# Substitutions in a nanobody directed at MoaD

The starting design is a 126-residue nanobody modelled against MoaD, the small sulfur-carrying subunit of molybdopterin synthase, from an unclassified Nocardiopsis. All structures and outcomes here are computed, with each statement about binding resting on a predicted interface and none on a measurement.

Target sequence: MRVTVHLTSVLRVDAEGATHVPLEVEDGTELRGVLDALAARHPGLDRRIRDEQGALRRYVNVFVDQDECRSVGGLEAPVHDGSDVRLLPSVAGG

Starting nanobody: QVQLQESGGGLVQAGGSLRLSCAASERDFSKYAMGWFRQGPGKEREFAAAISASGYYTYYADSVKGRFTISRDNDKNTVYLQMNSLKPDDTAVYYCAAVYAGRYIDYRRESEYKYWGQGTQVTVSS

Predicted complex (target, then binder):
């Protein structure tokens, strides 16, 4: 299935300027699997998103389409074909 | 301000079906999670069902799981509750509720929801 990760300007530095990262992942993949695929493509980006234990950093909000991920399972949230995953560092802090 | 209007309530025999609708007056309807709550005679209002803003994630109270189906049509700014295999205990006023999905939401918790409809009566006769 195809998933597109959308990056804010602060994250594009660690993704060679990309605004969108299209990814191909297995059907039934959860958000963790999407972020793992992203990290394989842009390893420096993952350090901005997850800590050394692989947990989402507290100040990073991730949306699966219109849903904030922690409301729908966090890293275990199911993702569907054609999902837009948005990475929003420091959204709560501004 | 989000304004919500429920419809589709009425009298139905036990074992029957009914579909509730809730129309929203919000241009950004797709950014709101929606819930259905109900209040039976002499009871506190309780959670029945909820649907995430994307429509991809749904939640049900144990008492209605397998019988009720929540859905949404973002083009029509409407959320639906399909109620099958109705029982007399399903008799209640059913309320539509909405909350902005820009942050963490506990979908089952009444206090999460900021906007409420006026309710529609569902009566299930034996």
């Amino acid at each position: 299935m195809r998933v597109t990760v959308h990056l804010t300007s602060v994250l594009r530095v660690d993704a060679e300027g990309a605004t969108h990262v299209p990814l191909e992942v297995e059907d039934g993949t959860e958000l963790r699997g999407v972020l793992d695929a992203l990290a394989a493509r842009h390893p420096g980006l993952d350090r901005r998103i997850r800590d050394e234990q692989g947990a989402l950093r507290r100040y990073v909000n991730v949306f699966v389409d219109q849903d904030e991920c922690r409301s729908v399972g966090g890293l275990e949230a199911p993702v569907h074909d054609g999902s837009d995953v948005r990475l929003l560092p420091s959204v709560a802090g501004g | 301000q989000v304004q919500l209007q429920e419809s589709g309530g009425g009298l139905v025999q036990a074992g029957g079906s009914l579909r509730l609708s809730c129309a929203a007056s919000e241009r950004d309807f797709s950014k709101y999670a929606m819930g259905w709550f109900r209040q039976g005679p002499g009871k506190e209002r309780e959670f029945a069902a909820a649907i995430s803003a994307s429509g991809y994630y749904t939640y049900y109270a144990d008492s209605v799981k397998g019988r009720f189906t929540i859905s949404r049509d973002n083009d029509k700014n409407t959320v639906y509750l399909q109620m099958n295999s109705l029982k007399p205990d399903d008799t209640a006023v059913y309320y539509c509720a909405a909350v902005y999905a820009g942050r963490y939401i506990d979908y089952r918790r009444e206090s999460e929801y900021k906007y409420w409809g006026q309710g529609t009566q569902v009566t299930v006769s034996s």

Residues are numbered sequentially along each chain, without an antibody numbering scheme.

The nanobody sits on the target through its CDR2 and CDR3 loops. In CDR2, Ser52, Ala53 and Ser54 form hydrogen bonds to the target's loop residue Asp67, while Tyr56 rests on target His80 and Tyr57 lies across target Asp67, Val72 and Pro78. CDR3 runs along a short target helix, where the backbones of Arg103 and Ile105 bond to target Ser71 and the rings of Tyr104 and Tyr107 add packing.

Each mutant is made from, and compared with, the running best, which at first is this design.

## 1. G102T

Our model estimates that G102T diminishes binding. Gly102, in CDR3, lies just within reach of Phe63 on a target strand, and with threonine there the complex has no reliable placement. A branched side chain may lack room, or the loop may need the backbone freedom of glycine. The starting design remains the running best.

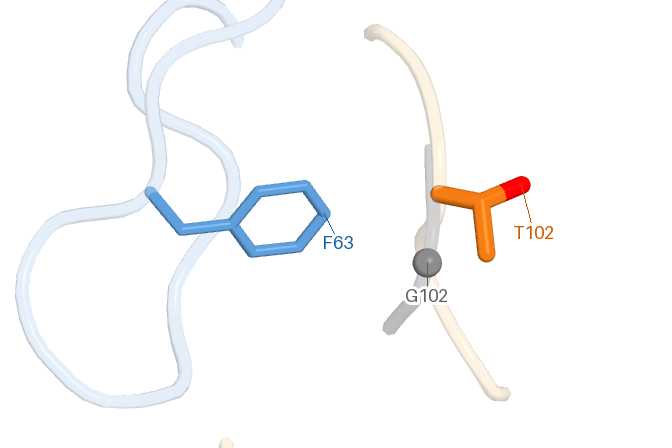
G102T beside target Phe63, with the old side chain in gray, the new one in orange and target residues in blue. Throughout, dashed lines are the polar contacts of just the one model drawn; the description keeps to bonds found in a majority of the models.

## 2. K31L, Y104R and Y107L

The predicted effect of K31L, Y104R and Y107L on binding is positive. In CDR1, Lys31 has no lasting contact, whereas leucine grazes target Gln66. In CDR3, Tyr104 packs against target Arg70 and Ser71, and arginine retains only the Arg70 contact. Tyr107 covers target Ser71 and Val72, while leucine merely brushes Ser71.

This reduced packing does not explain the gain, and no single substitution can take the credit. All three are carried forward in the new running best.

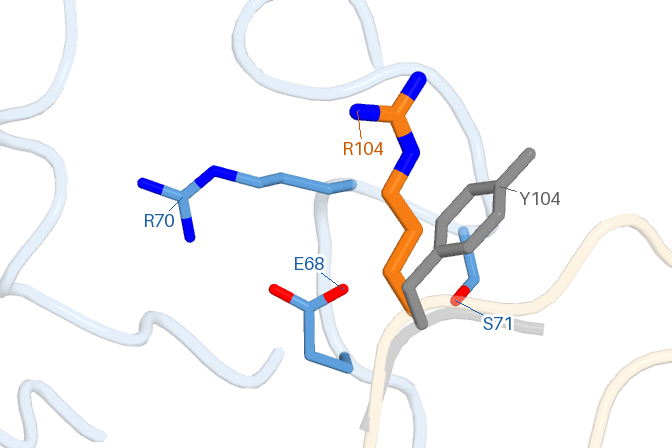
Y104R with target Glu68, Arg70 and Ser71.

## 3. S54Y

With S54Y in place, predicted binding falls sharply. Ser54 of CDR2 bonds to target Asp67 through both backbone and side chain, and the tyrosine mutant finds no dependable docking position. Serine holds its hydroxyl close to the main chain, so both can reach the same acidic residue. Tyrosine carries its hydroxyl at the far end of a ring, probably too distant to serve.

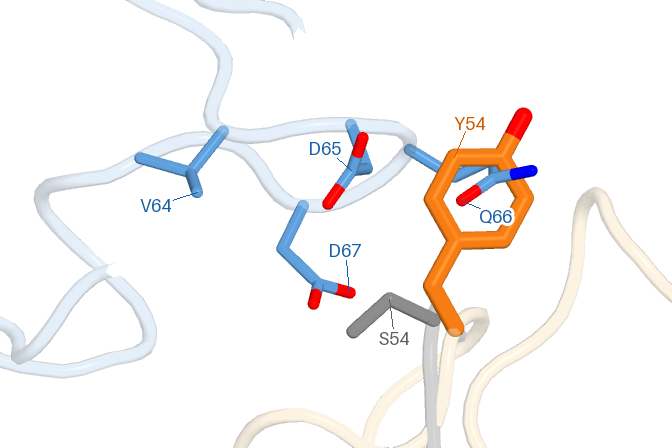
S54Y laid onto the earlier design's pose, near target Val64, Asp65, Gln66 and Asp67.

## 4. L107P

In terms of predicted binding to the target, L107P makes the nanobody inferior to the running best. Leucine and proline at this CDR3 position both touch target Ser71 only lightly, so the contacts leave the loss unexplained. Proline restricts the backbone and removes its amide hydrogen, which might disturb the loop.

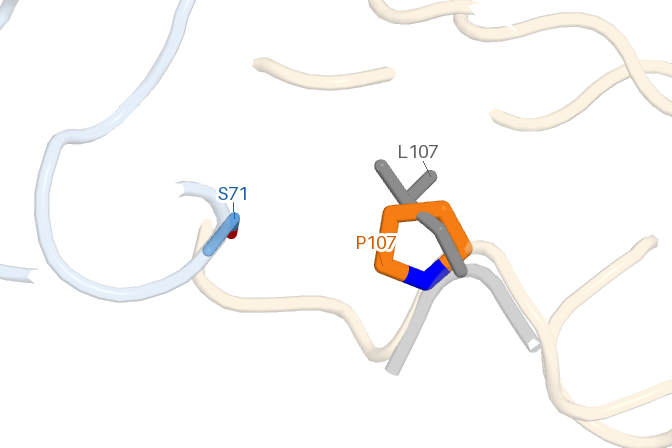
L107P next to target Ser71.

## 5. Y57F

After Y57F, the nanobody is predicted to bind far more loosely. Tyr57 of CDR2 packs against target Asp67, Val72 and Pro78, and its hydroxyl bonds to the Pro78 backbone. Phenylalanine keeps the ring, yet the model can no longer place the nanobody with confidence. Since only the hydroxyl is removed, its hydrogen bond appears to be an important anchor.

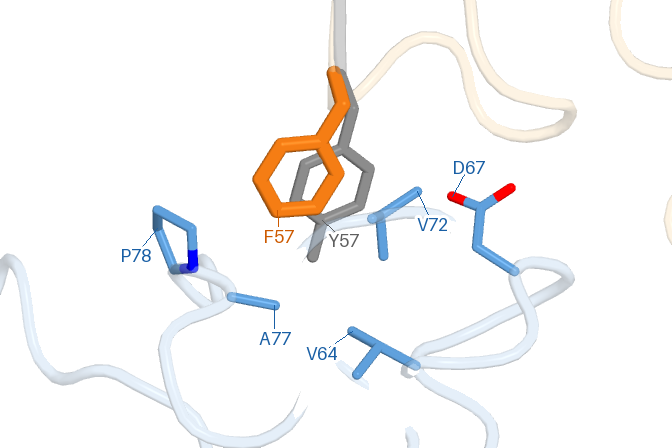
Y57F laid onto the earlier design's pose, among target Asp67, Val72, Ala77 and Pro78.

## 6. A53S, Y56R and R104D

The predicted affinity of the A53S, Y56R and R104D mutant comes out far behind the running best. Beforehand, the backbone of Ala53 bonds to target Asp67, Tyr56 rests on target His80, and Arg104 lies against target Arg70. Afterwards, no stable arrangement emerges. Aspartate might seem a natural partner for Arg70, but any such benefit fails to rescue this combination, and the responsible change cannot be identified.

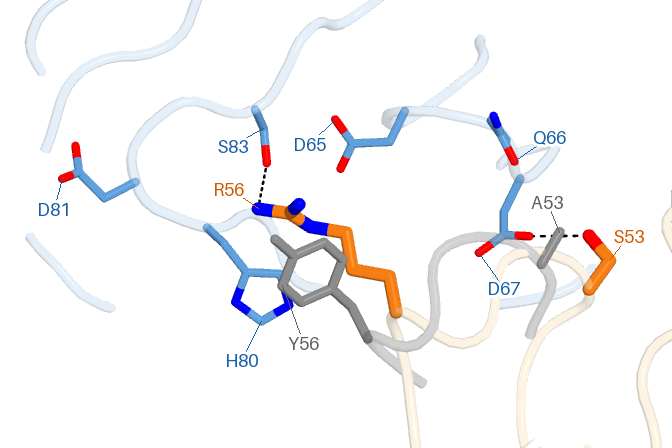
Y56R and A53S with target Asp65, Gln66, Asp67 and His80.

## 7. S52T

Our model estimates that S52T greatly diminishes binding. The hydroxyl of Ser52, in CDR2, bonds to target Asp67. Threonine also has a hydroxyl, but the mutant has no well-defined binding mode. Its extra methyl group may crowd the site or turn the hydroxyl away, a reminder that a chemically conservative substitution can be geometrically demanding.

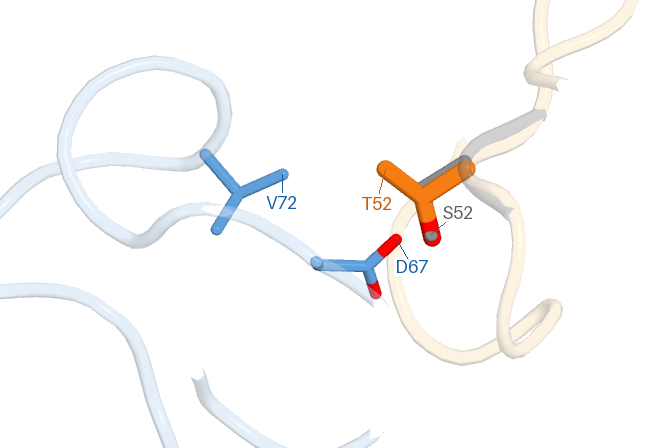
S52T laid onto the earlier design's pose, beside target Asp67 and Val72.

## 8. S30I, Y56R and R104L

The computed effect of S30I, Y56R and R104L on binding is strongly negative. In the running best, Ser30 of CDR1 skims target Gln66, Tyr56 meets target His80 and Arg104 meets target Arg70. The mutant's position on the target is uncertain. It shares Y56R with mutant 6, suggesting that His80 may be better served by a ring, although neither mutant isolates that substitution.

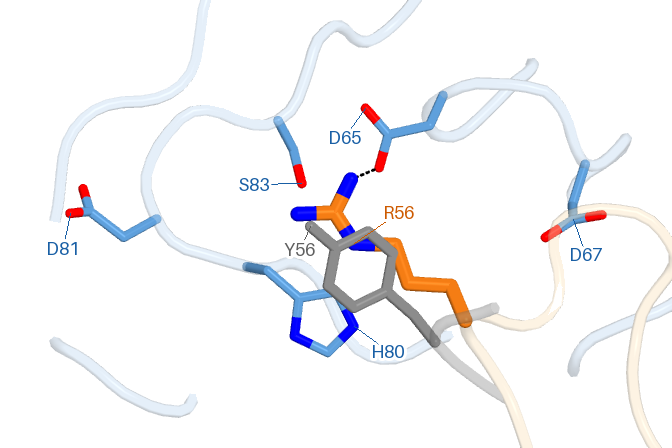
Y56R near target Asp65, Asp67 and His80.

## 9. S54R

With S54R in place, modelled binding drops steeply. Arginine could in principle form a salt bridge with target Asp67, the partner of Ser54, but no convincing complex results. Tyrosine and arginine differ in charge and fare similarly here. The likely common cause is size, since neither can reproduce the short-range hydrogen bonding of serine.

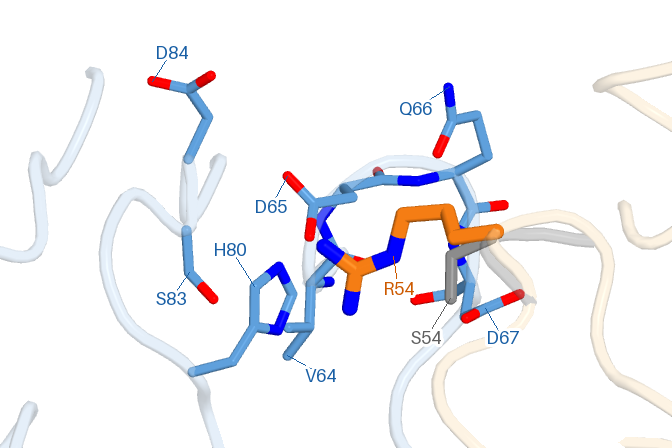
S54R laid onto the earlier design's pose, near target Asp65, Gln66, Asp67 and His80.

## 10. S52T, A53S and R104D

Together, S52T, A53S and R104D are expected to make the nanobody far inferior to the running best at binding the target. The first two alter residues bonded to target Asp67, and the third replaces the side chain packed on target Arg70. The model settles on no clear pose. S52T alone produces a large loss, so this mutant says little about the other two.

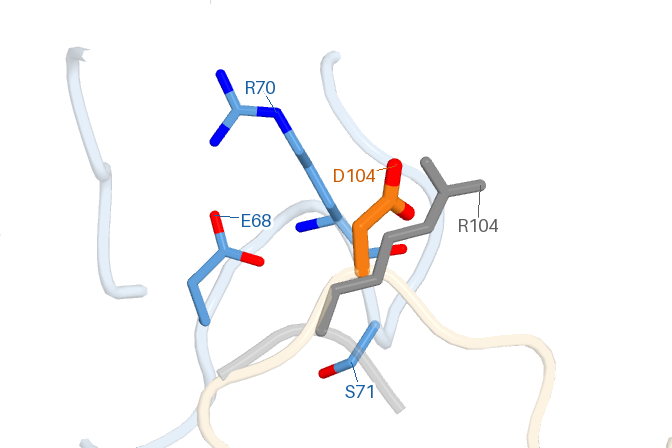
R104D with target Glu68, Arg70 and Ser71.

## 11. Y56F, R104I and I105M

After Y56F, R104I and I105M, the nanobody is predicted to bind more loosely. Phe56 still packs on target His80, Ile104 still packs on target Arg70, and the backbone of Met105 keeps the bond to target Ser71. The tyrosine hydroxyl at 56 is thus dispensable for the pose. With these contacts preserved, the source of the loss is unclear.

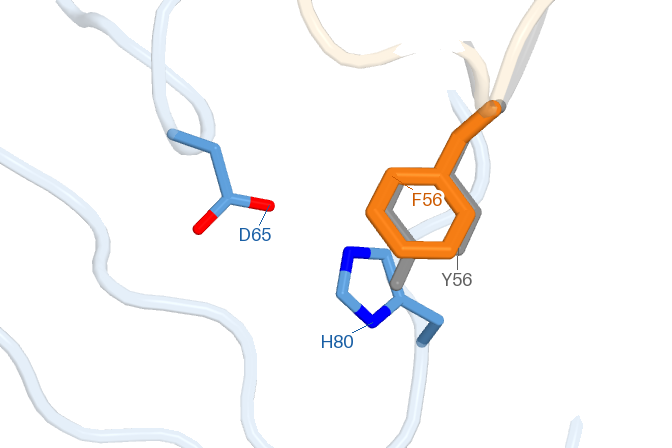
Y56F beside target Asp65 and His80.

## 12. Y100D

The predicted affinity of the Y100D mutant comes out ahead of the running best. Neither tyrosine nor aspartate at this CDR3 position makes a steady contact with the target. The difference appears at the nanobody's Arg104, which now bonds to the backbone of target Arg58 and to target Asn61, and packs against target Glu68.

The substitution probably acts indirectly, letting the loop present arginine to a polar patch that suits its hydrogen-bond donors and positive charge. Y100D is carried forward.

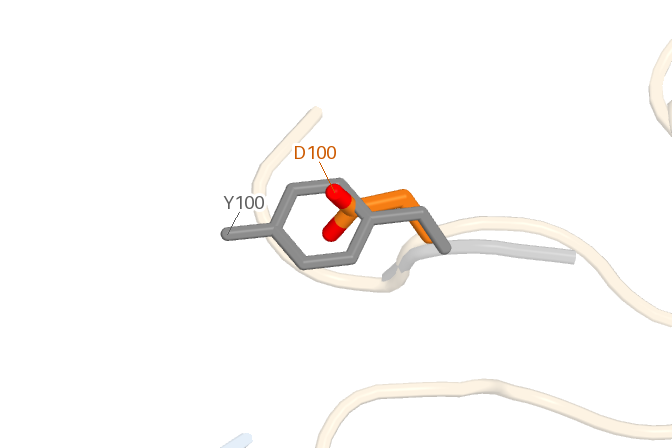
Y100D, with no target residue close enough to be drawn.

## 13. A101H

Our model estimates that A101H severely diminishes binding. Ala101 of CDR3 lightly touches target Phe63, Gln66, Asp67 and Glu68, and the histidine mutant cannot be docked reliably. Faint contacts on several sides can indicate a confined space, one that accepts a methyl group but probably not an imidazole ring.

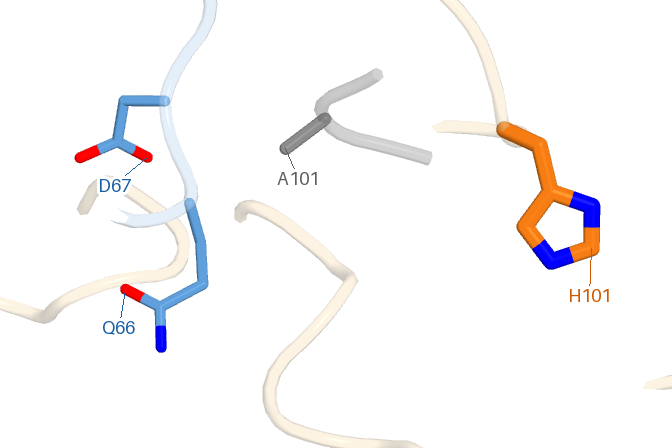
A101H laid onto the earlier design's pose, next to target Gln66 and Asp67.

## 14. A53G, Y57R and I105V

The expected effect of A53G, Y57R and I105V on binding is strongly negative, and the pose becomes uncertain. Ala53 and Ile105 bond through their backbones to target Asp67 and Ser71, respectively, which glycine and valine could in principle also do. Arginine at 57 gives up both the ring and the hydroxyl directed at target Pro78. Given mutant 5, it is a plausible cause, though the others may contribute.

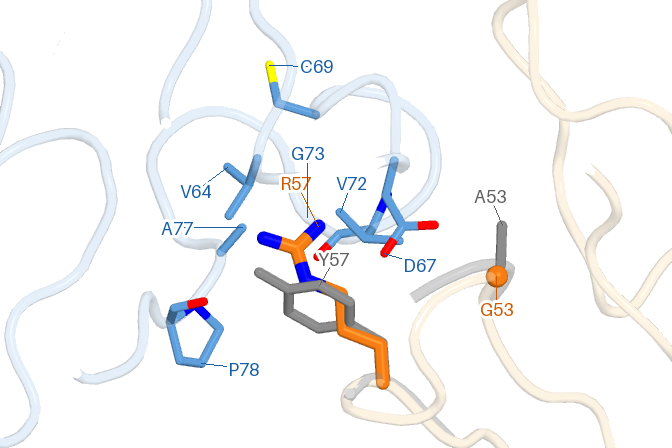
Y57R and A53G laid onto the earlier design's pose, with target Asp67, Val72 and Pro78.

## 15. S52T, Y59F and I105R

With S52T, Y59F and I105R in place, predicted binding falls a long way. Before the change, Ser52 bonds to target Asp67, the nanobody's Tyr59 in CDR2 brushes target Ser71 and Val72, and the Ile105 backbone bonds to Ser71. No trustworthy placement remains. S52T could again account for the result by itself.

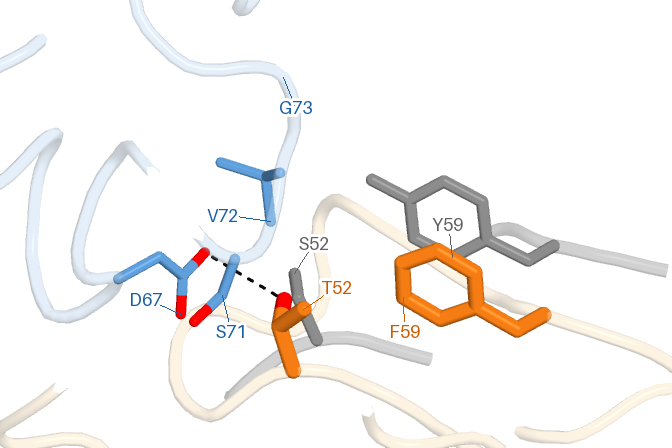
S52T and Y59F with target Asp67, Ser71 and Val72.

## 16. E112D

In terms of computed binding to the target, E112D makes the nanobody superior to the running best. The substitution shortens a CDR3 side chain while keeping its charge, and neither version has a lasting target contact. Elsewhere in the loop, however, Ala101 gains a backbone-to-backbone hydrogen bond with target Glu68. A small adjustment of loop shape is a reasonable inference, and E112D is carried forward.

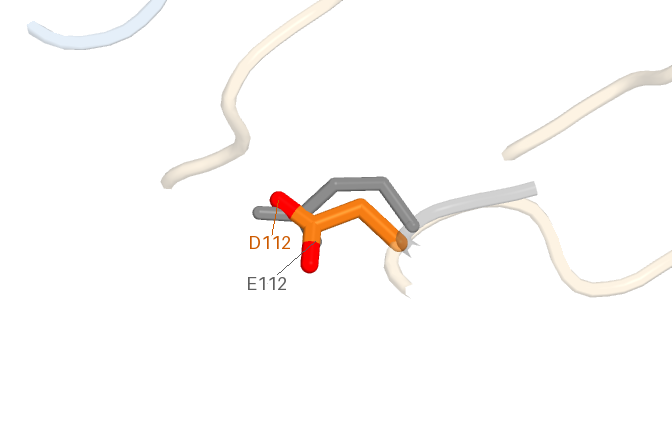
E112D, with no target residue near enough to be shown.

## 17. Y59L, G102V and R104V

After Y59L, G102V and R104V, the nanobody is expected to bind much more loosely, and its docking is unresolved. In the running best, Arg104 bonds to target Arg58 and Asn61 and forms a salt bridge with target Glu68, despite lying near the like charge of target Arg70. Valine can supply none of these polar interactions.

Valine at 102 also puts a branched side chain near target Phe63, as mutant 1 does, and Y59L removes a ring from beside target Ser71 and Val72. Their shares of the loss cannot be separated.

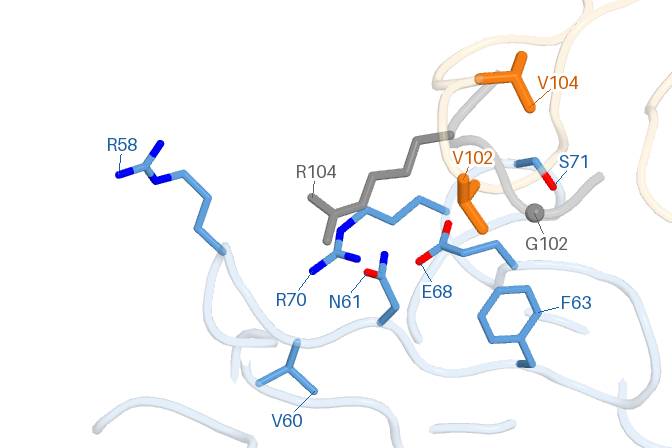
R104V and G102V with target Arg58, Asn61, Phe63, Glu68 and Arg70.

## 18. S54Y, Y56D and Y59F

The modelled affinity of the S54Y, Y56D and Y59F mutant comes out far behind the running best, with no dependable pose. These CDR2 substitutions remove the serine bonded to target Asp67, the ring on target His80 and a hydroxyl from the tyrosine near target Val72. Aspartate at 56 also brings negative charge toward an acidic loop, but S54Y alone may be sufficient explanation.

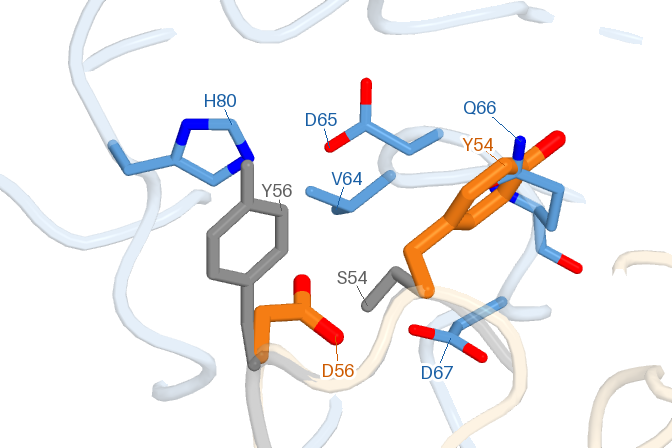
S54Y and Y56D laid onto the earlier design's pose, near target Asp65, Asp67 and His80.

## 19. S52K, Y57M and I105Y

Our model estimates that S52K, Y57M and I105Y greatly diminish binding, leaving no clear docking position. Lysine replaces the compact hydroxyl partner of target Asp67, methionine cannot repeat the bond from Tyr57 to target Pro78, and tyrosine adds bulk where the Ile105 backbone meets target Ser71. Positions 52 and 57 are each sensitive to much milder changes, so either could be responsible.

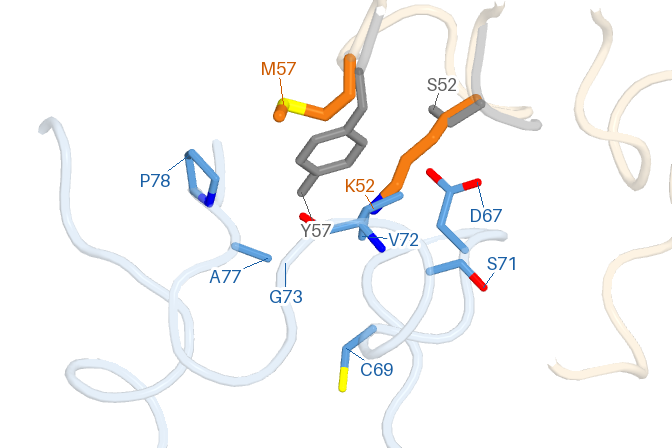
Y57M and S52K laid onto the earlier design's pose, with target Asp67, Ser71, Val72 and Pro78.

## The resulting design

The overall best is mutant 16, carrying K31L, Y100D, Y104R, Y107L and E112D. It is predicted to bind far better than the starting design, with a confidently modelled interface.

Final nanobody: QVQLQESGGGLVQAGGSLRLSCAASERDFSLYAMGWFRQGPGKEREFAAAISASGYYTYYADSVKGRFTISRDNDKNTVYLQMNSLKPDDTAVYYCAAVDAGRRIDLRRESDYKYWGQGTQVTVSS

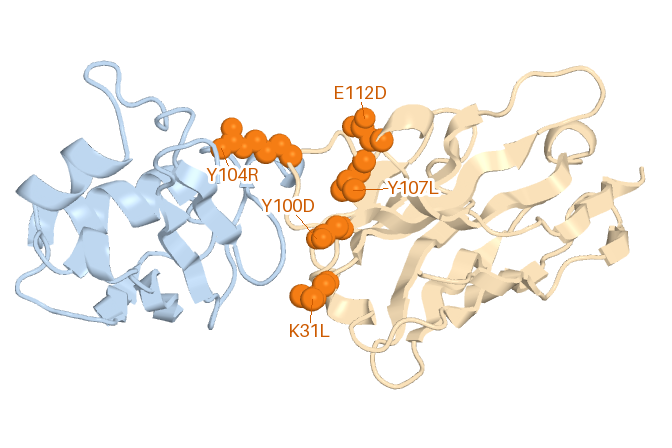
The whole final complex, with the target in pale blue, the nanobody in pale orange and the side chains that differ from the start as orange spheres.

## What this target wants from a binder

The predictions favor a compact CDR2 around target Asp67, with serine at 52 and 54 and the backbone of Ala53 completing the hydrogen bonding. They favor tyrosine at 57, its ring against target Val72 and Pro78 and its hydroxyl on the Pro78 backbone. An aromatic ring at 56 appears to suit target His80, though that position is never varied alone.

In CDR3, they favor small residues at 101 and 102, backbone bonds from 103 and 105 to target Ser71, and arginine at 104 reaching target Arg58, Asn61 and Glu68. The case for that arginine rests on its contacts and on combined substitutions. Aspartates at 100 and 112 seem to help by positioning the loop without touching the target.

The changes to avoid, by these predictions, are added bulk at 52, 54, 101 or 102, loss of the Tyr57 hydroxyl, and proline at 107. Near target Asp67, close fit appears to matter more than an opposite charge.